Substitutions in a minibinder against a Daphnia nucleoplasmin-like domain-containing protein

The target, which may be a single domain of the full protein: MQACPSDRSFWGMAIQPGIKHSFTVERPLHVSKATIDIRSIMKKNAAVTSLLVDSEDYKEIVLCNLYMTQGLTCPSNYKSLKPEADLNLYFKAGQKITFFSAKHVSSESGLKEAVIHLSGYQL

The starting binder, 69 residues long: QPIDLQEIVANLPGDPAAIRGFASFLVENAEQFGPEAERAIDDVERKFRDKYSPEELEDIVGPPRRALQ

Predicted structure:
């Protein structure tokens, strides 16, 4: 016997560069995955973009680093790709959360941060 | 796939505030991480043993480790 499927609802949020996205969790929240929005990057190259989280008891925790580069400057074509990461984090009702992104310190100068889509569900 | 705590440790800055913040993150999420949280503390100690004395590391991660046990 499975729990009723209607006990869960889809949850999603887009994290824009330079903007802190703060909210209070109203229902237990599962943040399942972070994914680069490929439309937000120019020429299919983006800076290494860190996804970070603040809460009351912790600040600036890097949850993942996402990147998408296409290197065609050598005889072999290669790509450096991590366009998504599994997070699978639960947050409690009442918890105050801020998601934001930052350019990873190792990123090449001149590359832009990507928009990151967070997806998951609420109970 | 659970969140990759090893990747987080690999990118963790070595200043004490960053380490304490990560340890707090582990304690706050201890139920969902189970034994992985304490292993992540062990990984932090291993990563920074050349930067801090054992006494300094104990001051930073000792209390969080005990909270996880």
């Amino acid at each position: 016997m499975q729990a009723c499927p209607s006990d869960r609802s889809f949850w999603g949020m887009a994290i824009q560069p330079g903007i802190k996205h703060s909210f209070t969790v109203e229902r237990p929240l599962h943040v399942s995955k972070a994914t680069i929005d490929i439309r937000s990057i120019m020429k299919k190259n983006a800076a290494v973009t860190s996804l970070l989280v603040d809460s009351e008891d912790y600040k600036e925790i890097v949850l993942c680093n996402l990147y998408m580069t296409q290197g065609l400057t050598c005889p072999s074509n290669y790509k450096s790709l991590k366009p998504e990461a599994d997070l699978n984090l639960y947050f409690k009702a009442g918890q105050k959360i801020t998601f934001f992104s930052a350019k990873h310190v190792s990123s090449e100068s001149g590359l832009k941060e990507a928009v990151i889509h967070l997806s998951g569900y609420q109970l | 796939q659970p969140i990759d705590l090893q990747e987080i440790v690999a990118n963790l800055p070595g200043d004490p505030a960053a380490i304490r913040g990560f340890a707090s993150f582990l304690v706050e999420n201890a139920e969902q991480f189970g034994p992985e949280a304490e292993r992540a503390i062990d990984d932090v100690e291993r990563k920074f043993r050349d930067k801090y004395s054992p006494e300094e590391l104990e001051d930073i991660v000792g209390p969080p480790r005990r909270a996880l046990q």

The site on this nucleoplasmin-like protein is built mostly from strands, with a hydrophobic patch (Tyr58, Ile61, Leu63, Leu87, Leu89, Tyr90) and nearby charged residues such as Asp57 and Lys82. The binder meets it with an N-terminal loop and its first two helices. Nothing here has been measured: every structure and every effect on binding is a prediction. Each variant is made from and compared with the best design so far, called the parent.

1. Gln32 to His is predicted to weaken binding greatly. In helix 2 of the parent, Gln32 lies against target Leu89 and Tyr90 and hydrogen bonds to the Tyr90 backbone. The variant cannot be placed reliably on the target, perhaps because a stiff ring cannot put its donor where the flexible glutamine does.

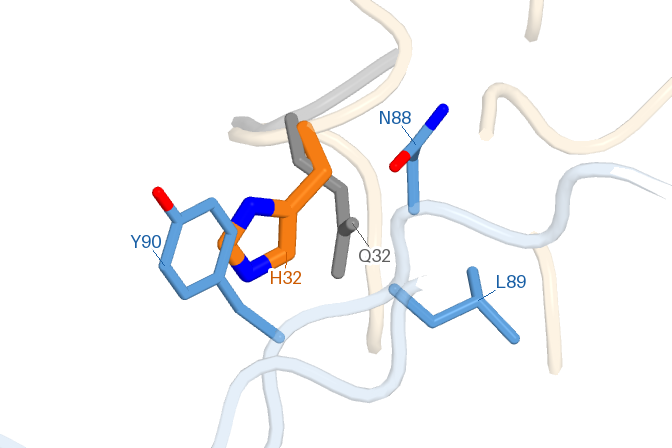
Gln32 to His, overlaid on the parent's pose, with the old side chain gray, the new one orange, and target Asn88, Leu89 and Tyr90 blue. These views use one predicted model apiece and draw its polar contacts as dashes; the discussion ignores those that don't recur across predictions.

2. With Glu7 to Asn, computed binding goes down sharply. Glu7, in helix 1, forms a salt bridge with target Lys82. Asparagine is shorter and neutral, so losing that charge pair is a likely cause, although the variant's own contacts are uncertain.

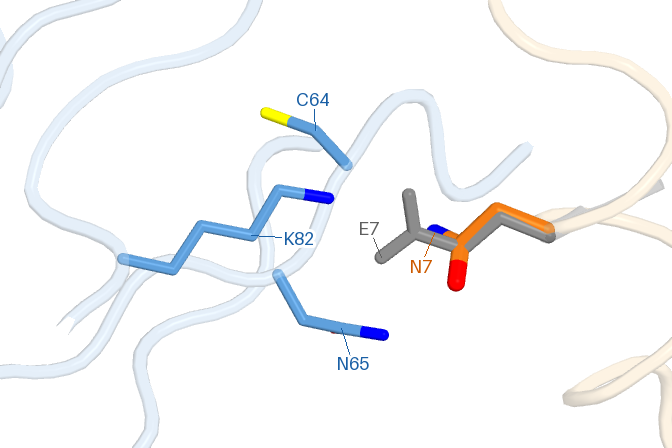
Glu7 to Asn, overlaid on the parent's pose, near target Cys64, Asn65 and Lys82.

3. Pro2 to Phe gives a much poorer predicted binder, with no dependable binding mode. Pro2 only grazes target Asp86, Leu87 and Asn88, so its contacts do not explain the drop. Proline may shape the loop so that binder Ile3 can pair its backbone with target Leu87 and rest its side chain against Leu63, Leu87 and Leu89.

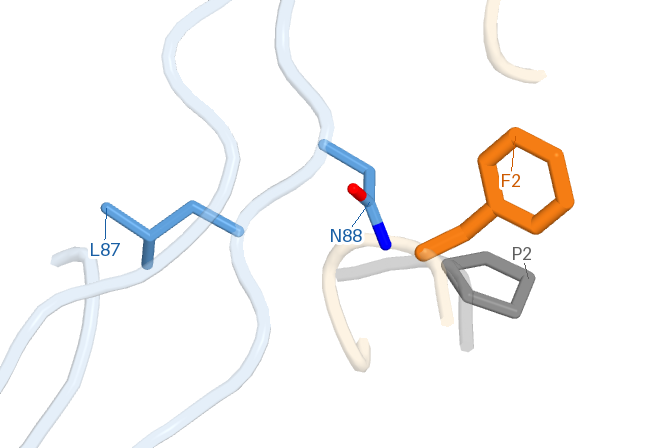
Pro2 to Phe, overlaid on the parent's pose, beside target Leu87 and Asn88.

4. Gly21 to Ser, Glu28 to Gly and Gly62 to Ser together are predicted to strengthen binding greatly, and this variant becomes the parent. In helix 2, Gly21 only brushes target Tyr58 and Ile61, whereas Ser21 hydrogen bonds to the backbone of target Lys59. Replacing Glu28 gives up contact with target Tyr58 but removes a negative charge close to target Asp57, leaving a glycine in faint contact with target Lys92. Position 62, in helix 4, has no lasting contact either way. The new hydrogen bond and the relief of repulsion are both plausible contributors, but no substitution is tested alone.

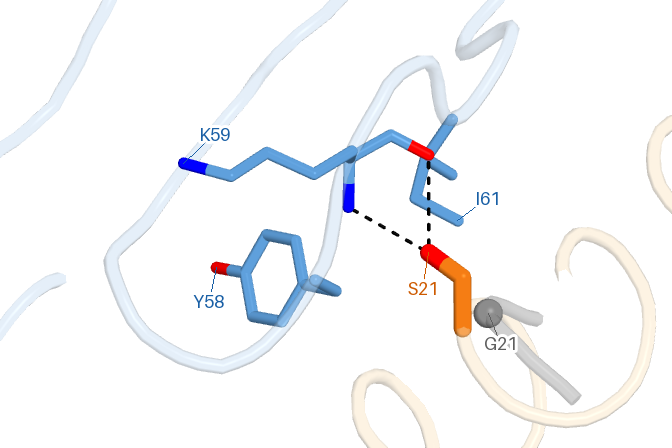
Gly21 to Ser with target Tyr58, Lys59 and Ile61.

5. The Ile8 to Gln variant is predicted to bind far more weakly. Ile8, in helix 1, has only marginal contact with target Ile61, Val62 and Leu63, and the variant's placement is uncertain. Those contacts explain little, though a polar amide may be unwelcome beside this hydrophobic stretch or may disturb the binder's own packing.

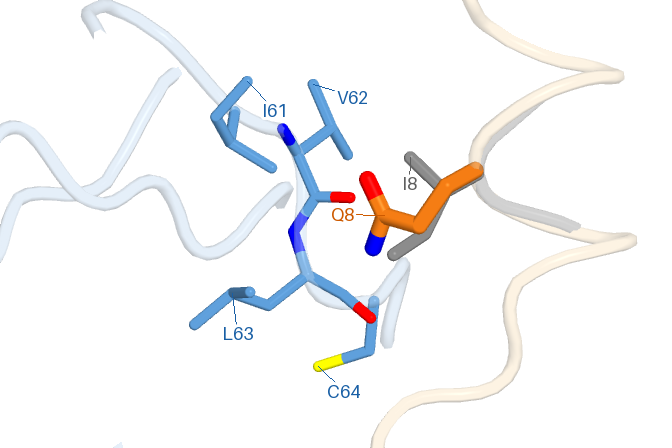
Ile8 to Gln, overlaid on the parent's pose, near target Ile61, Val62, Leu63 and Cys64.

6. Combining Ser21 to Phe, Asn29 to Tyr and Gln32 to Arg sends computed binding far down, and no trustworthy complex emerges. In the parent, Ser21 and Gln32 both hydrogen bond to target backbone, while Asn29 skims target Tyr58 and Tyr90. Three larger side chains on helix 2 could break those bonds and crowd the interface, but their effects cannot be separated.

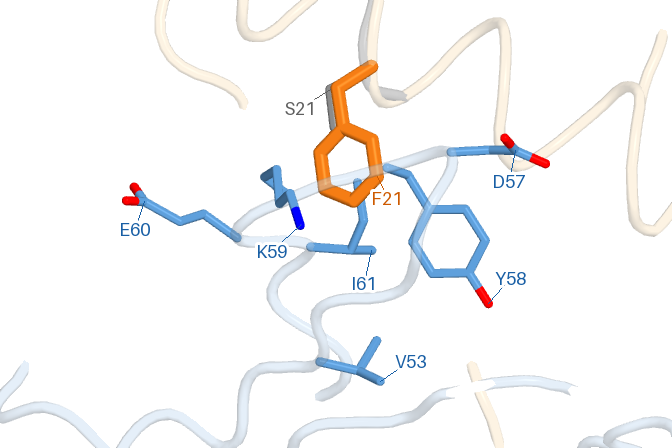
Ser21 to Phe, overlaid on the parent's pose, with target Val53 and Asp57 through Ile61.

7. Phe33 to Tyr is predicted to weaken binding severely. Phe33, in helix 2, rests against target Leu89, whereas the tyrosine variant has no well-defined position. The only addition is a hydroxyl, which suggests that the ring tip sits somewhere too tight or too nonpolar for it.

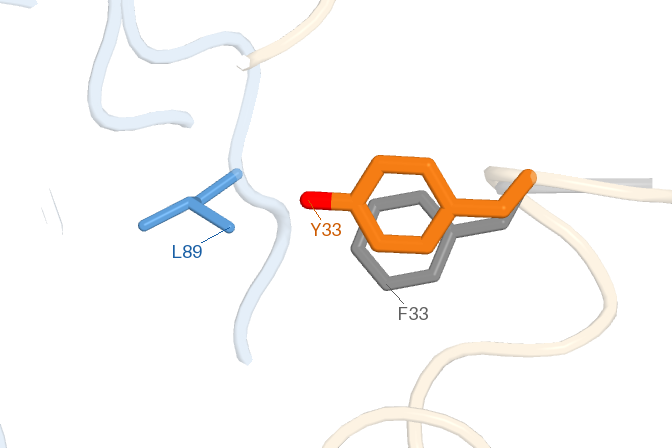
Phe33 to Tyr beside target Leu89.

8. The variant with Pro2 to Thr, Ile8 to Val and Gln32 to Ile is predicted to bind much worse. Thr2 gains a hydrogen bond to the backbone of target Leu87, and Val8 just reaches target Val62. Ile32 lies against target Leu89 and Tyr90 but cannot make glutamine's hydrogen bond. Elsewhere, binder Glu7 and Asn11 gain hydrogen bonds to target Asn65 and His104 respectively, while binder Phe25 and Phe33 both lose their packing against Leu89. The added polar contacts apparently do not make up for the losses, though no single substitution can be blamed.

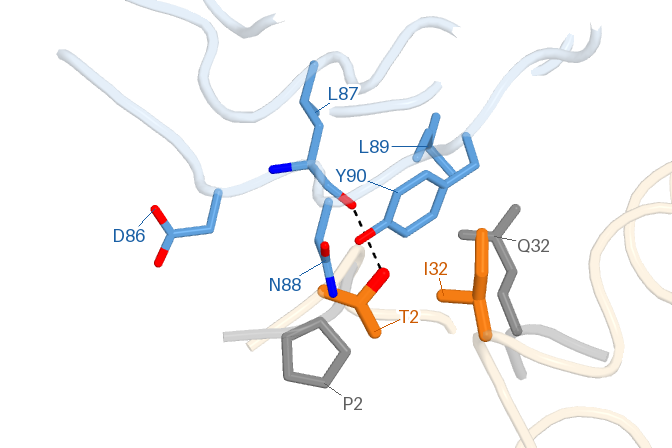
Gln32 to Ile and Pro2 to Thr with target Asp86 through Tyr90.

9. Phe25 to Pro makes a far poorer predicted binder that cannot be positioned with confidence. Phe25 spans target Tyr58, Ile61, Leu63 and Leu89. Proline removes that broad aromatic surface and also lacks the backbone NH that a helix needs, so both the interface and helix 2 probably suffer.

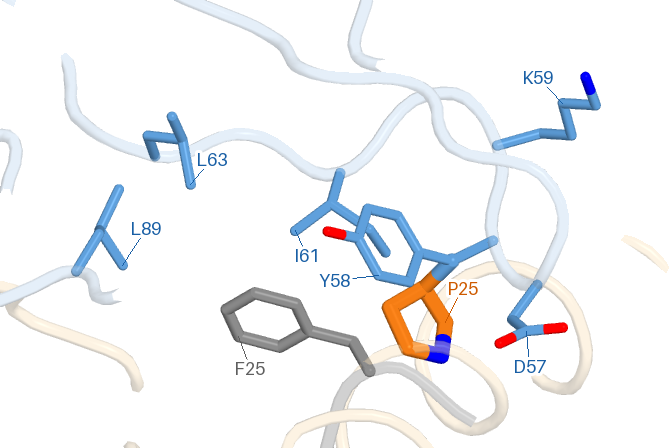
Phe25 to Pro among target residues including Tyr58, Ile61, Leu63 and Leu89.

10. Gln32 to Glu brings computed binding down steeply. Glu32 contacts target Tyr90, but the hydrogen bond to its backbone and the contact with target Leu89 are gone. The binder also shifts, and its Ile3 loses the backbone pairing with target Leu87. Glutamate has nearly the shape of glutamine, which points to the missing amide donor or the added charge.

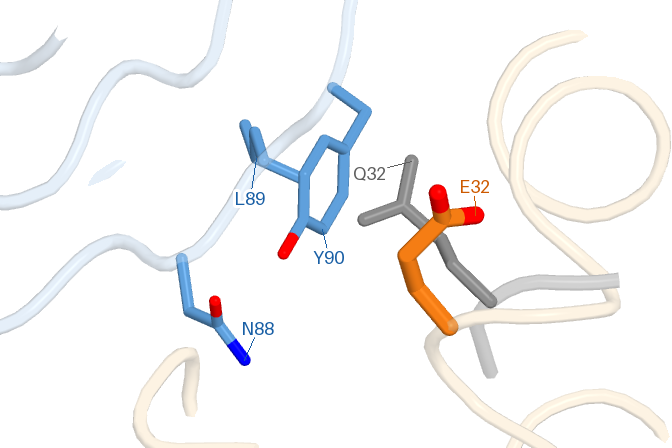
Gln32 to Glu with target Asn88, Leu89 and Tyr90.

11. With Ser21 to Ile, the design is predicted to bind much more weakly. Isoleucine has no hydroxyl for the bond to the target Lys59 backbone, and no reliable arrangement is found. The starting design holds its position with glycine here, so branched bulk is probably part of the problem.

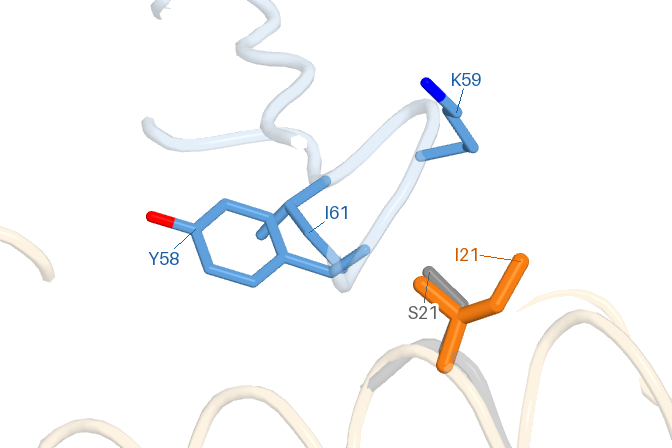
Ser21 to Ile, overlaid on the parent's pose, near target Tyr58, Lys59 and Ile61.

12. Ile3 to Met, Ser21 to Phe and Gln32 to Ser are jointly predicted to weaken binding greatly. They alter the loop's contact with target Leu63, Leu87 and Leu89, along with both side chains that bond to the backbone of target Lys59 and Tyr90. The modelled complex is too uncertain to apportion the damage, though Phe21 fits the suspicion that bulk there is harmful.

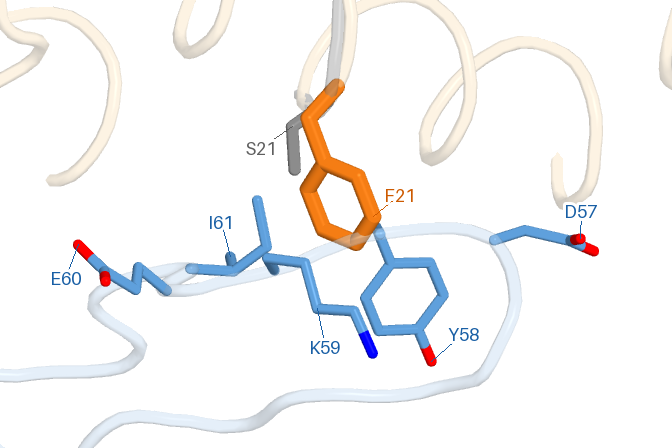
Ser21 to Phe, overlaid on the parent's pose, with target Asp57 through Ile61.

13. Pro16 to Glu gives a better predicted binder and is carried forward. Neither residue has a persistent contact with the target, so the interface does not explain the gain. Position 16 begins helix 2, where a negative charge can interact favorably with the helix dipole, making an effect on the binder's own structure possible.

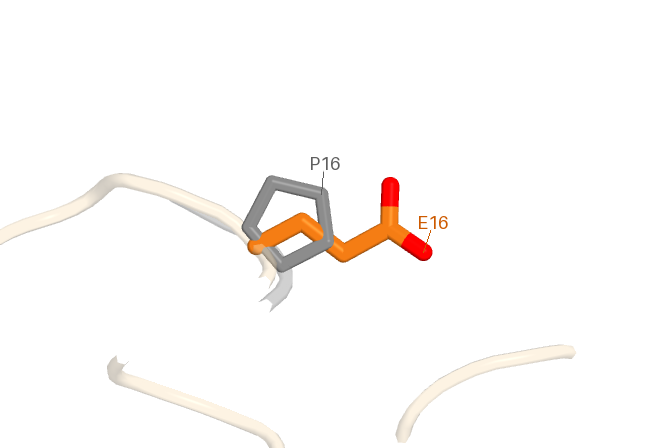
Pro16 to Glu, with no target residue close enough to draw.

14. With Asp15 to Thr, computed binding goes up, and this becomes the parent. This loop position makes no consistent target contact before or after. Both residues can cap the start of a helix, so a subtle change in the turn into helix 2 is only a guess.

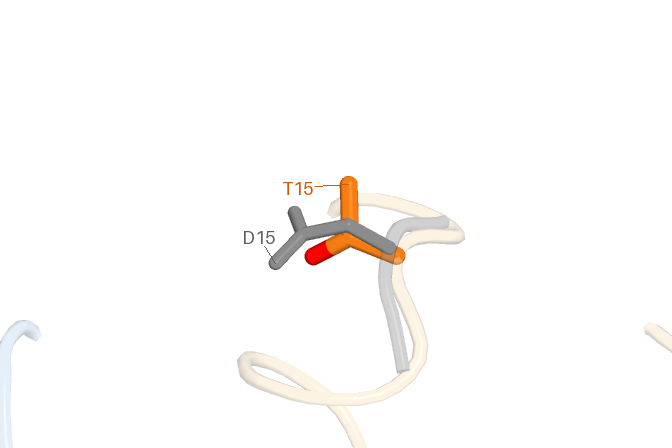
Asp15 to Thr, with no target residue within drawing range.

15. Asn11 to Phe leaves predicted binding about the same, and the parent is kept. Asn11, in helix 1, touches target Val62 and hydrogen bonds to target Asn65. Phe11 instead leans against Asn65, while binder Gln1 gains a backbone hydrogen bond to target Asp86. The gains and losses seem to cancel.

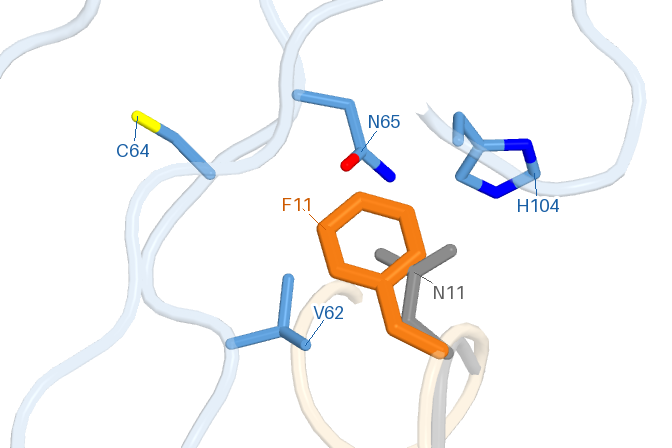
Asn11 to Phe with target Val62, Cys64, Asn65 and His104.

16. The Gln32 to Asn variant is predicted to bind worse. Asn32 still touches target Tyr90 but loses the bond to its backbone and the contact with target Leu89, as though the amide falls one methylene short. Binder Glu7 gains a hydrogen bond to the target Asn65 backbone, and binder Ile8 and Phe25 gain contact with target Leu63 and Leu89 respectively, evidently without compensating.

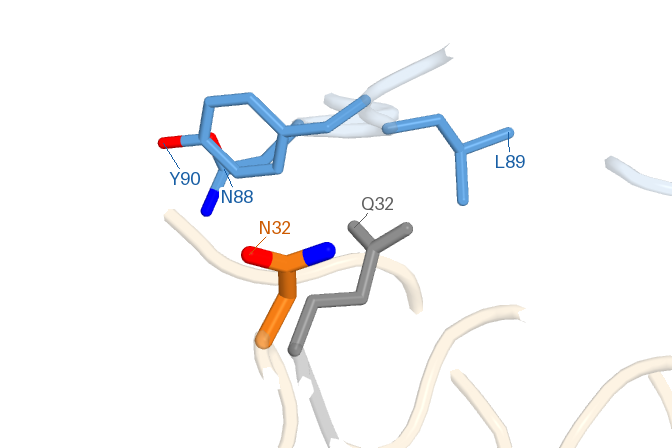
Gln32 to Asn with target Asn88, Leu89 and Tyr90.

17. Gln32 to Met lowers computed binding. Methionine has similar reach and keeps the contact with target Leu89, but loses both the packing and the hydrogen bond at target Tyr90. Taken with the asparagine result, this suggests that the position needs glutamine's length and its amide together.

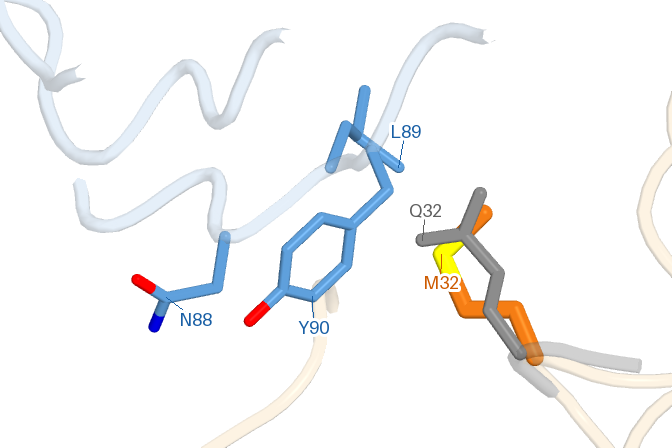
Gln32 to Met with target Asn88, Leu89 and Tyr90.

The best design is variant 14, which is predicted to bind far more tightly than the start and has a confidently modelled interface. It carries Asp15 to Thr, Pro16 to Glu, Gly21 to Ser, Glu28 to Gly and Gly62 to Ser.

Its sequence: QPIDLQEIVANLPGTEAAIRSFASFLVGNAEQFGPEAERAIDDVERKFRDKYSPEELEDIVSPPRRALQ

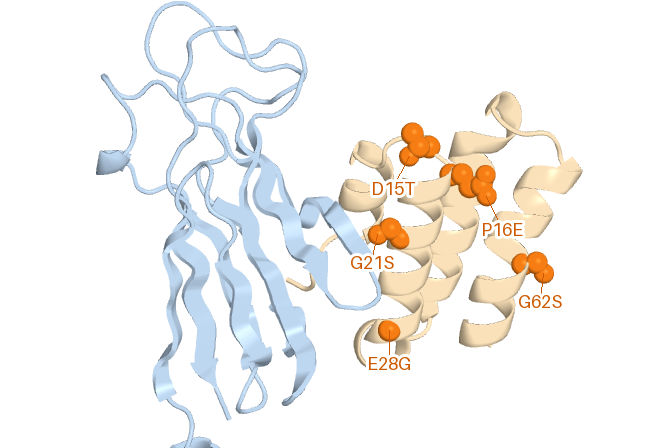
The whole final complex, with the target pale blue, the binder pale orange, and side chains that differ from the start as orange spheres.

The predictions favor a binder that covers the target's hydrophobic patch with nonpolar side chains. In the final design, binder Ile3 meets target Leu63, Leu87 and Leu89, Phe22 meets Ile61, Phe25 covers Tyr58, Ile61 and Leu63, and Phe33 meets Leu89. Around these they favor hydrogen bonds to target backbone, from the Ile3 main chain to Leu87, from a small serine at 21 to Lys59, and from glutamine at 32 to Tyr90, plus a glutamate at 7 opposite target Lys82. Binder Pro2 and Ile8 are worth keeping despite their light contacts, as are Thr15 and Glu16 away from the interface, while position 11 accepts either asparagine or phenylalanine.

The predictions argue against bulk at binder position 21, proline at 25, a hydroxyl on the ring at 33 and every tested replacement for Gln32. An acidic side chain at 28, next to target Asp57, is probably also best avoided, although that evidence comes only from a combined variant.